# Mutating a minibinder against a Natrinema DUF7344 domain

An isoleucine stands where the target's last helix gives way to a tail, with a leucine- and phenylalanine-bearing surface beside it and several arginines beyond. The target is a DUF7344 domain-containing protein from Natrinema, possibly just one domain of it, and the binder is a 91-residue minibinder.

Target sequence: MTDQDGAESEDPAPIDSSFTALSDPSRRSLCRYAMRTETERVSSEELVDYVVERAPEPVAADADRQTIALELHHVHLPKLANAGLIEYDRQNDVVHVDRATIADRLERARDTISDLQDA

Starting binder: PSPKKFLKLAKKLKKEKGKKTLTVDGYTVTLITVKVKKKSGEEVERTAPVVEYNGEAYLPTKDGNFYIRLPAGKVKEEVKDLYELLEEAAQ

Predicted complex (target, then binder):
């Protein structure tokens, strides 16, 4: 791995952080949302709505929605940000999304993840 | 245990006719094949060498340096979901 001196994009996140980000189905679903969105800024409430909508059982209780929101804020968004898949401005509750960056990072992960046709 | 060791076992297992799993020292290596549909409509198969230990599942990387931890329970569904996401990103 070359130094972080600007030879690549300015976010050469370690490949292992990408694997941590991709280990959870909710984080994978959030990556899908981010690749499909037309906007460059997304509120965390928008992401909570997306996760709730895709839950295997309808989320009717405010407490269950609050649990999803807490996990998003404290676990999922930080792990996605650590992988360079998003930028999370926790203070302002804004997620910055660049579709091209996400796609590039995931393609690099695809090239690294085992598939016995390649291994 | 090194991911490289399990990748070597998985490659050997793939060569053996009819065998999809091997257990050594409490580790179980399983070959999991899933079908992933490309945007073109073409289906491609992906085969994942999944290592299970102590109720946890791991997917080693090609270079043999890391594992991706997968949620226990429905490993095939997790592998399929992962590969489908990665195919979407490549298209």
């Amino acid at each position: 791995m070359t130094d972080q001196d600007g030879a690549e994009s300015e976010d050469p996140a370690p490949i292992d952080s990408s694997f941590t980000a991709l280990s959870d189905p909710s984080r994978r679903s959030l990556c899908r949302y981010a690749m499909r969105t037309e906007t460059e800024r997304v509120s965390s409430e928008e992401l909570v709505d997306y996760v709730v909508e895709r839950a295997p059982e309808p989320v009717a209780a405010d407490a269950d929605r609050q649990t999803i929101a807490l996990e998003l804020h404290h676990v999922h968004l930080p792990k996605l940000a650590n992988a360079g898949l998003i930028e999370y401005d926790r203070q302002n509750d804004v997620v910055h999304v660049d579709r091209a960056t996400i796609a590039d990072r995931l393609e690099r992960a695809r090239d690294t993840i085992s598939d016995l046709q390649d291994a | 245990p090194s991911p490289k060791k399990f990748l070597k076992l998985a490659k050997k297992l793939k060569k053996e006719k009819g065998k999809k799993t091997l257990t050594v020292d409490g580790y179980t290596v399983t070959l999991i094949t899933v079908k992933v549909k490309k945007k073109s409509g073409e289906e491609v198969e992906r085969t994942a060498p999944v290592v299970e230990y102590n109720g946890e599942a791991y997917l080693p990387t090609k270079d043999g340096n890391f594992y991706i931890r997968l949620p226990a329970g429905k490993v095939k569904e997790e592998v399929k979901d992962l590969y489908e996401l990665l195919e979407e990103a490549a298209q």

All structures and outcomes here are computed, so each verdict comes from a prediction and none from an assay.

That isoleucine is target Ile113. The binder's strands and an adjoining loop meet the tail from there to target Leu116, while its second helix lies against target Leu22, Arg28, Arg32 and Leu106. Each design adds mutations to the running best, initially the starting binder.

## 1. Binder positions 62 and 86

The variant with arginine in place of Lys62 and isoleucine in place of Leu86 is predicted to bind less strongly. In the loop, Arg62 keeps the hydrogen bonds to target Asp111 and Thr112 but lacks the lysine's salt bridge to target Asp118. In the second helix, Ile86 trades target Leu106 for Ile113, which binder Leu59 stops touching. Either mutation could be responsible, and both are dropped.

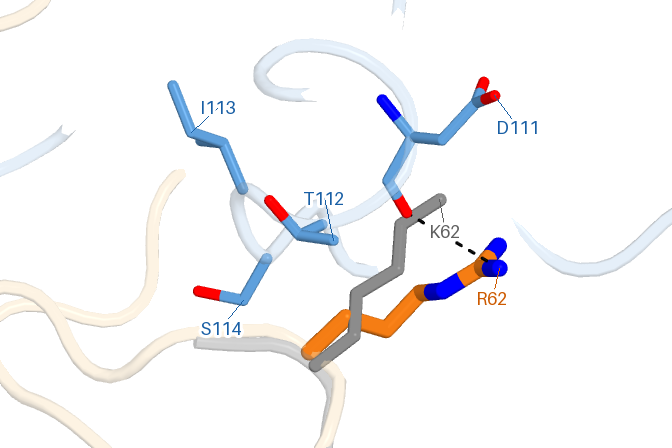
Arginine in place of Lys62 near target Asp111 to Ser114, with the old binder overlaid on the new pose, the old side chain gray, the new one orange and target residues blue. Throughout, dashed lines are the polar contacts of just the one model drawn; a bond that most other predictions lack is treated as absent in the text.

## 2. Binder positions 47 and 81

With tyrosine in place of Thr47 and threonine in place of Asp81, the design binds the target worse, as modelled. Tyr47, on the third strand, keeps the backbone pairing with target Leu116 and adds contacts along the tail. Thr81, in the second helix, cannot form the aspartate's salt bridges to target Arg28 and Arg32. The lost charge plausibly outweighs the gain, and neither mutation stays.

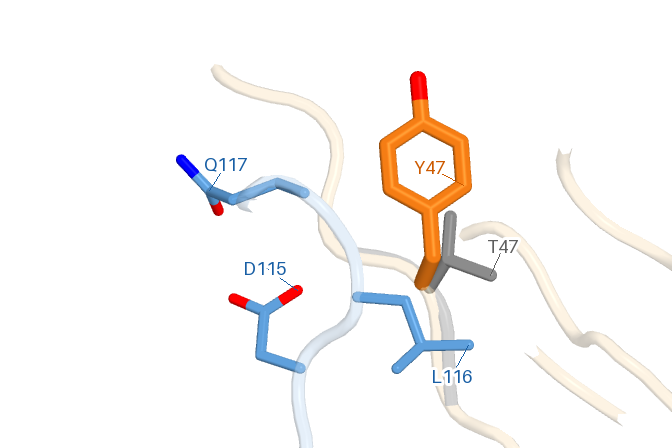
Tyrosine in place of Thr47, beside target Asp115, Leu116 and Gln117.

## 3. Binder positions 66 and 78

What tyrosine in place of Phe66 and serine in place of Glu78 do is leave predicted binding about as it was. The loop's aromatic ring still rests on target Phe19, exchanging Asp16 for Ile15. Ser78 gives up a salt bridge to target Arg28, which may be tolerable because binder Asp81 remains. The starting binder is still the running best.

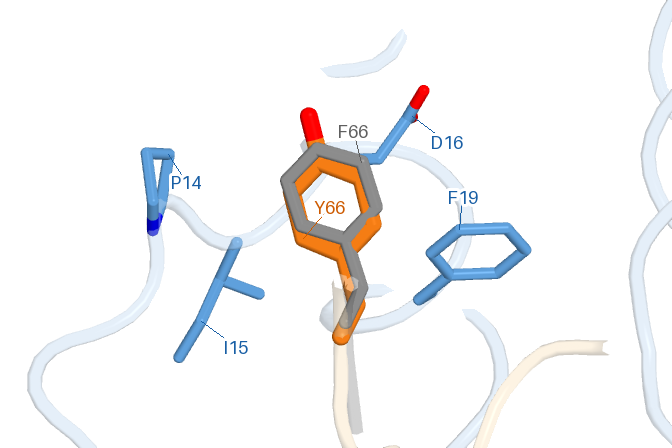
Tyrosine in place of Phe66 near target Ile15, Asp16 and Phe19, with the old binder overlaid on the new pose.

## 4. Binder positions 29 and 86

The variant with alanine in place of Val29 and phenylalanine in place of Leu86 is expected to bind more strongly. Position 29, on the second strand, makes no lasting target contact either way. Leu86 reached target Leu106 and Arg110; the larger ring also reaches Leu22, Ala109 and Ile113. Fuller occupation of this largely hydrophobic patch is the likely cause, though the mutations are not tested apart. The gain comes despite a lost salt bridge from binder Arg46 to target Asp115, and this design becomes the running best.

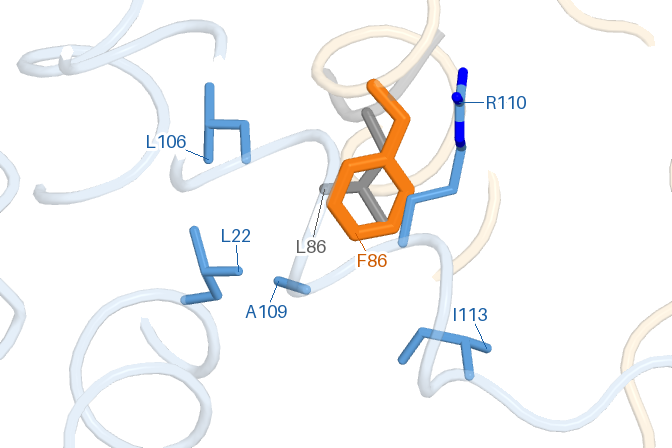
Phenylalanine in place of Leu86, among target Leu22, Leu106, Ala109, Arg110 and Ile113.

## 5. Binder positions 14 and 66

With isoleucine in place of Lys14 and asparagine in place of Phe66, the design binds the target better, by prediction. Ile14, in the first helix, loses a hydrogen bond to the backbone of target Leu116 but keeps a nonpolar contact suited to that leucine. Asn66 still touches target Phe19 and hydrogen-bonds to Asp16, offering the carboxylate a polar partner where a ring used to lie. Either could help, and both carry forward into the new running best.

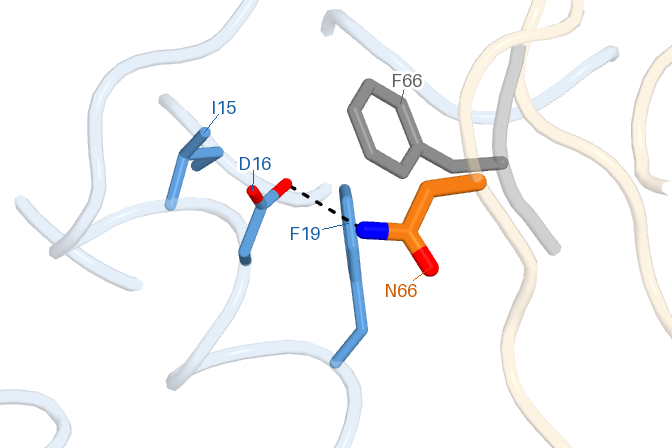
Asparagine in place of Phe66, near target Ile15, Asp16 and Phe19.

## 6. Binder positions 54 and 83

Aspartate in place of Asn54 and phenylalanine in place of Tyr83 leave computed binding essentially unchanged. Loop position 54 has no steady partner on the target. In the running best, Tyr83 only grazes the target's tail, and Phe83 likewise just brushes Asp115, so the hydroxyl seems dispensable. Neither is adopted.

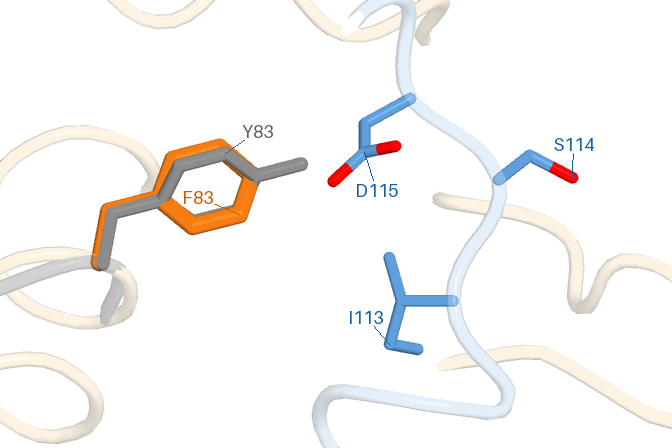
Phenylalanine in place of Tyr83, near target Ile113, Ser114 and Asp115.

## 7. Binder positions 61 and 62

The variant with leucine in place of Thr61 and tyrosine in place of Lys62 is predicted to bind less strongly. The original loop residues hydrogen-bond to target Asp111, Thr112 and Ser114. Those bonds vanish as the binder repositions, with Tyr62 turning to target Pro12 and Ile15. Binder Thr47 also loses its pairing with target Leu116. New hydrophobic contacts apparently do not repay the disrupted hold on the tail, and the pair is dropped.

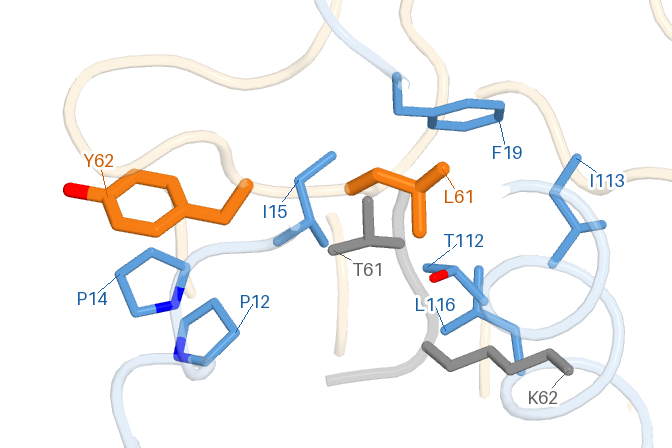
Leucine in place of Thr61 and tyrosine in place of Lys62 near target Pro12, Ile15, Phe19 and Thr112, with the old binder overlaid on the new pose.

## 8. Binder positions 60 and 78

With alanine in place of Pro60 and lysine in place of Glu78, the modelled design binds the target worse. Ala60, on the fourth strand, still pairs with the backbone of target Ser114, but hydrogen bonds from binder positions 60 and 61 to that serine's side chain disappear. Lys78 replaces the salt bridge to target Arg28 with a like charge. Serine was tolerated there in design 3, so the cost may lie in charge reversal or in losing proline's rigidity. The running best stands.

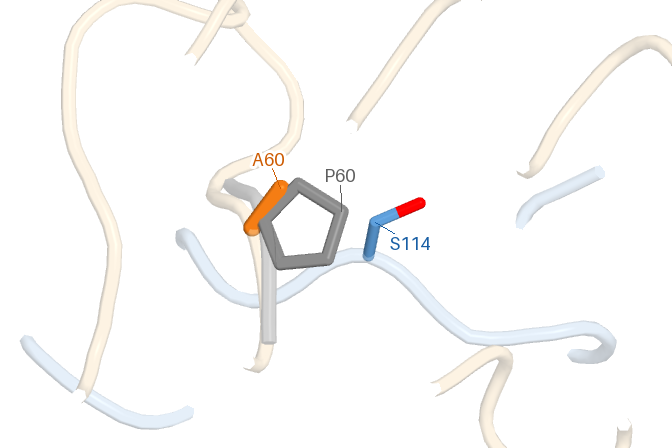
Alanine in place of Pro60, beside target Ser114.

## 9. Binder positions 9 and 69

What alanine in place of Leu9 and lysine in place of Arg69 do is keep predicted binding roughly level. Position 9, in the first helix, has no regular target contact, and either basic residue at 69, on the fifth strand, only skims target Ser23. Neither is retained.

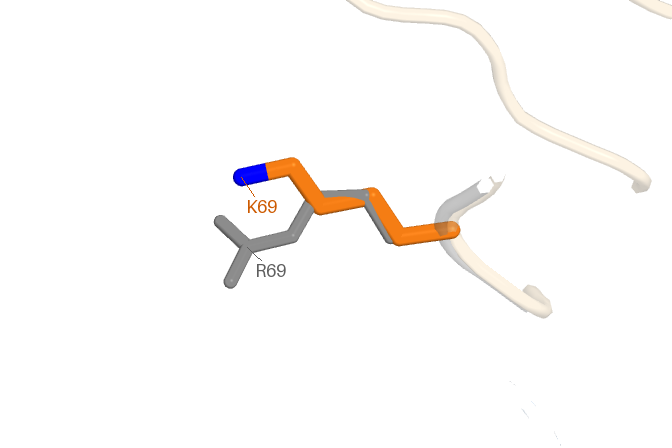
Lysine in place of Arg69, with no target residue close enough to be drawn.

## 10. Binder positions 47 and 59

The variant with leucine in place of Thr47 and aspartate in place of Leu59 is expected to bind far less strongly. It cannot be placed reliably on the target, so its contacts are unknown. Previously Thr47 paired with target Leu116, and Leu59, on the fourth strand, lay against target Ile113. A charge facing that isoleucine is a plausible culprit, although Leu47 may contribute. Both are discarded.

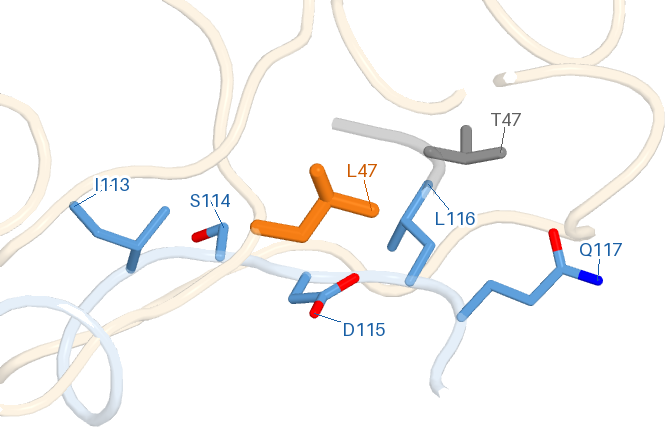
Leucine in place of Thr47 near target Ile113 to Gln117, with the variant overlaid on the earlier design's pose.

## 11. Binder positions 44 and 84

With isoleucine in place of both Val44 and Glu84, the design binds the target about equally in the prediction. Position 44, on the third strand, stays clear of the target, and helix position 84 hardly reaches target Arg32 with either side chain. This glutamate seems peripheral, and the running best is unchanged.

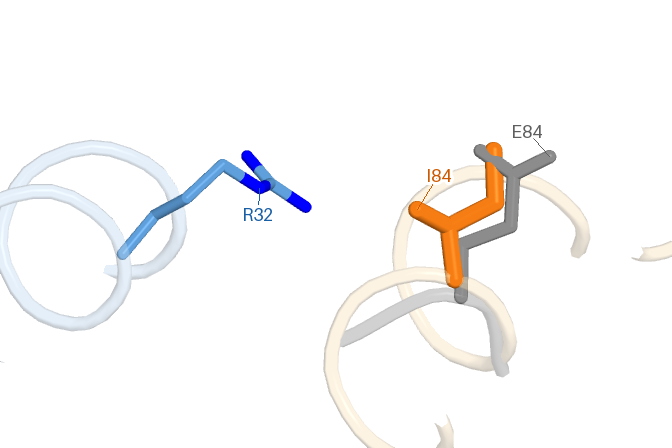
Isoleucine in place of Glu84, near target Arg32.

## 12. Binder positions 59 and 82

Phenylalanine in place of Leu59 and arginine in place of Leu82 sharply reduce predicted binding. Phe59 still touches target Ile113. Leu82, in the second helix, lay against target Leu22 and Arg28; Arg82 hydrogen-bonds to the Leu22 backbone but brings positive charge close to Arg28. Binder Pro60 and Thr61 also lose their hydrogen bonds to target Ser114. Repulsion, crowding by the ring or both could explain the fall, and neither mutation is kept.

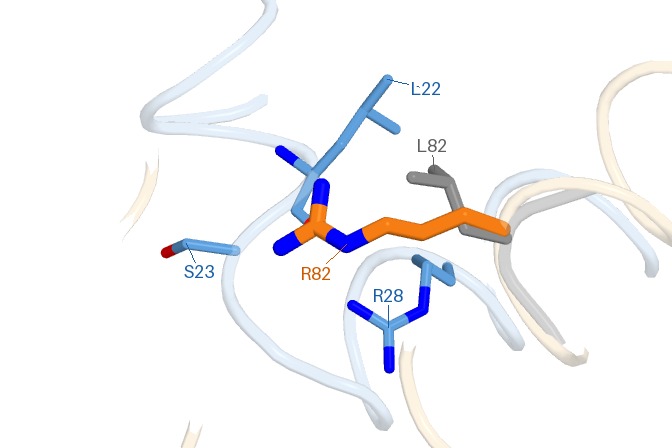
Arginine in place of Leu82, near target Leu22, Ser23 and Arg28.

## 13. Binder positions 71 and 76

The variant with lysine in place of Pro71 and glutamate in place of Lys76 is computed to bind about as strongly. Loop residue Pro71 had only marginal contact with target Ser23, and Lys71 has no steady contact. Helix position 76 engages the target with neither charge. These mutations are left behind.

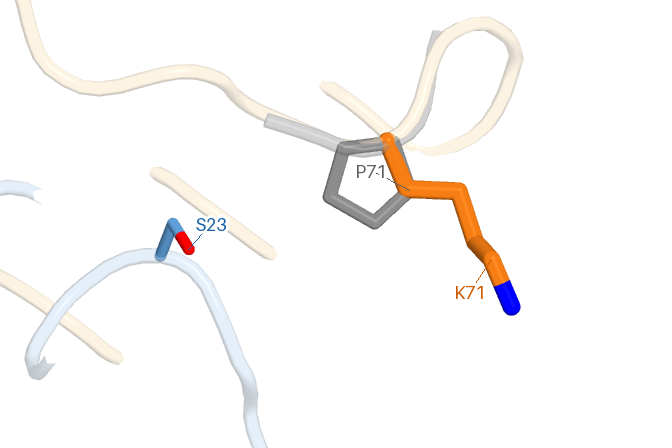
Lysine in place of Pro71, near target Ser23.

## 14. Binder positions 70 and 86

With isoleucine in place of Leu70 and tyrosine in place of Phe86, the design binds the target worse, as predicted by the model. Position 70, on the fifth strand, loses only faint contacts with target Ser23 and Arg28. Tyr86 keeps target Leu106, Ala109 and Arg110 but no longer reaches Leu22 or Ile113. The binder moves, and its Thr47 parts from target Leu116. The hydroxyl may be ill suited to the nonpolar patch, though it is not tested alone. The running best holds.

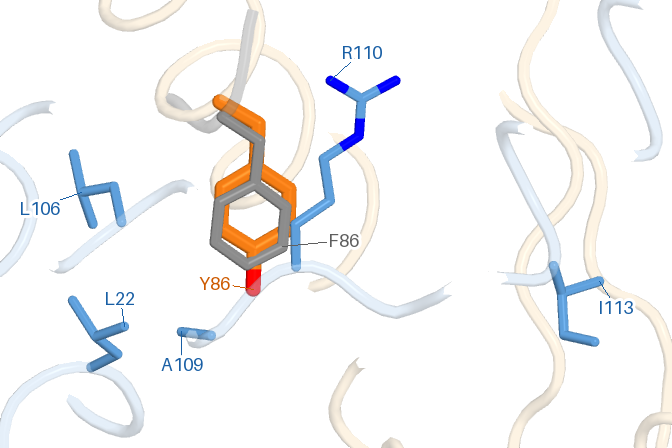
Tyrosine in place of Phe86, with target Leu22, Leu106, Ala109, Arg110 and Ile113.

## 15. Binder positions 59 and 81

What asparagine in place of Leu59 and glutamine in place of Asp81 do is greatly reduce predicted binding. No trustworthy complex emerges. The pair removes both a hydrophobic partner for target Ile113 and the charge that bridged target Arg28 and Arg32. Each position has also featured in an earlier decline, so the blame cannot be divided. Both mutations are dropped.

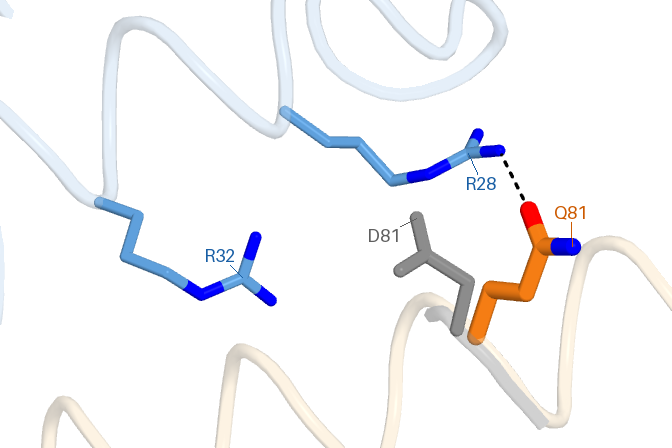
Glutamine in place of Asp81, with target Arg28 and Arg32.

## 16. Binder positions 62 and 88

The variant with leucine in place of Lys62 and tryptophan in place of Glu88 is predicted to bind less strongly. Leu62 keeps the backbone pairing with target Thr112 but loses the side-chain hydrogen bond to the Asp111 backbone. Trp88, late in the second helix, touches target Met35 and Arg36 but lacks the salt bridge to Arg36 and the hydrogen bond to Arg99. Binder Phe86 also slips off target Leu106. Bulk seems a poor substitute for these polar links, and neither mutation is carried forward.

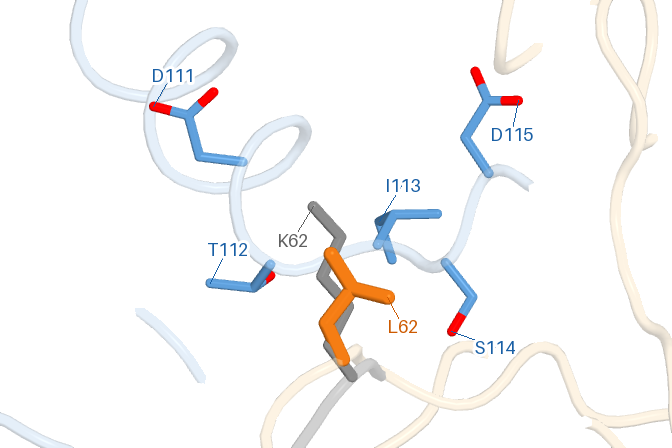
Leucine in place of Lys62, beside target Asp111 to Asp115.

## What the target wants

The best overall is design 5, carrying Ile14, Ala29, Asn66 and Phe86. It is predicted to bind far better than the start, with a confidently modelled interface.

Final binder: PSPKKFLKLAKKLIKEKGKKTLTVDGYTATLITVKVKKKSGEEVERTAPVVEYNGEAYLPTKDGNNYIRLPAGKVKEEVKDLYELFEEAAQ

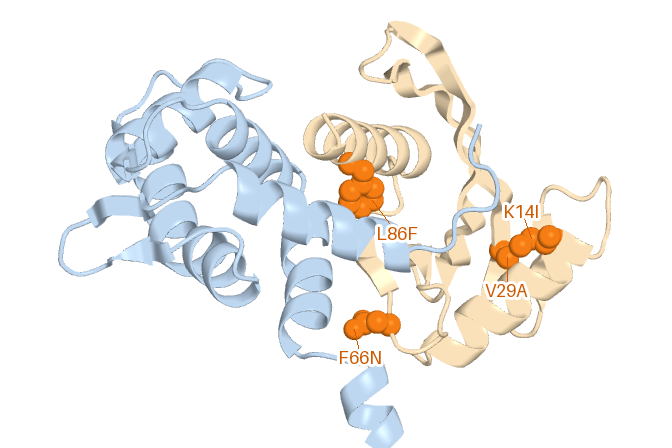
The whole final complex, with the target pale blue, the binder pale orange and side chains that differ from the start as orange spheres.

Because mutations came in pairs, individual preferences are inferences. The predictions favor a hydrophobic center: binder Phe86 spanning target Leu22, Leu106 and Ile113, with binder Leu59, Ile68, Leu82 and Leu85 around it. Every design replacing Leu59 fares far worse, and those with isoleucine or tyrosine at 86 also decline.

Along the target's tail, they favor backbone hydrogen bonds from binder Thr47, Pro60, Thr61 and Lys62, with lysine kept at 62. Nonpolar binder Ile14 appears to suit target Leu116, and polar binder Asn66 to suit target Asp16.

Facing target Arg28, Arg32 and Arg36, they favor acids at binder positions 81 and 88, while 78 appears to tolerate serine. They disfavor positive charge near target Arg28, polar groups in the hydrophobic center, and replacements that loosen the hydrogen bonds to the tail.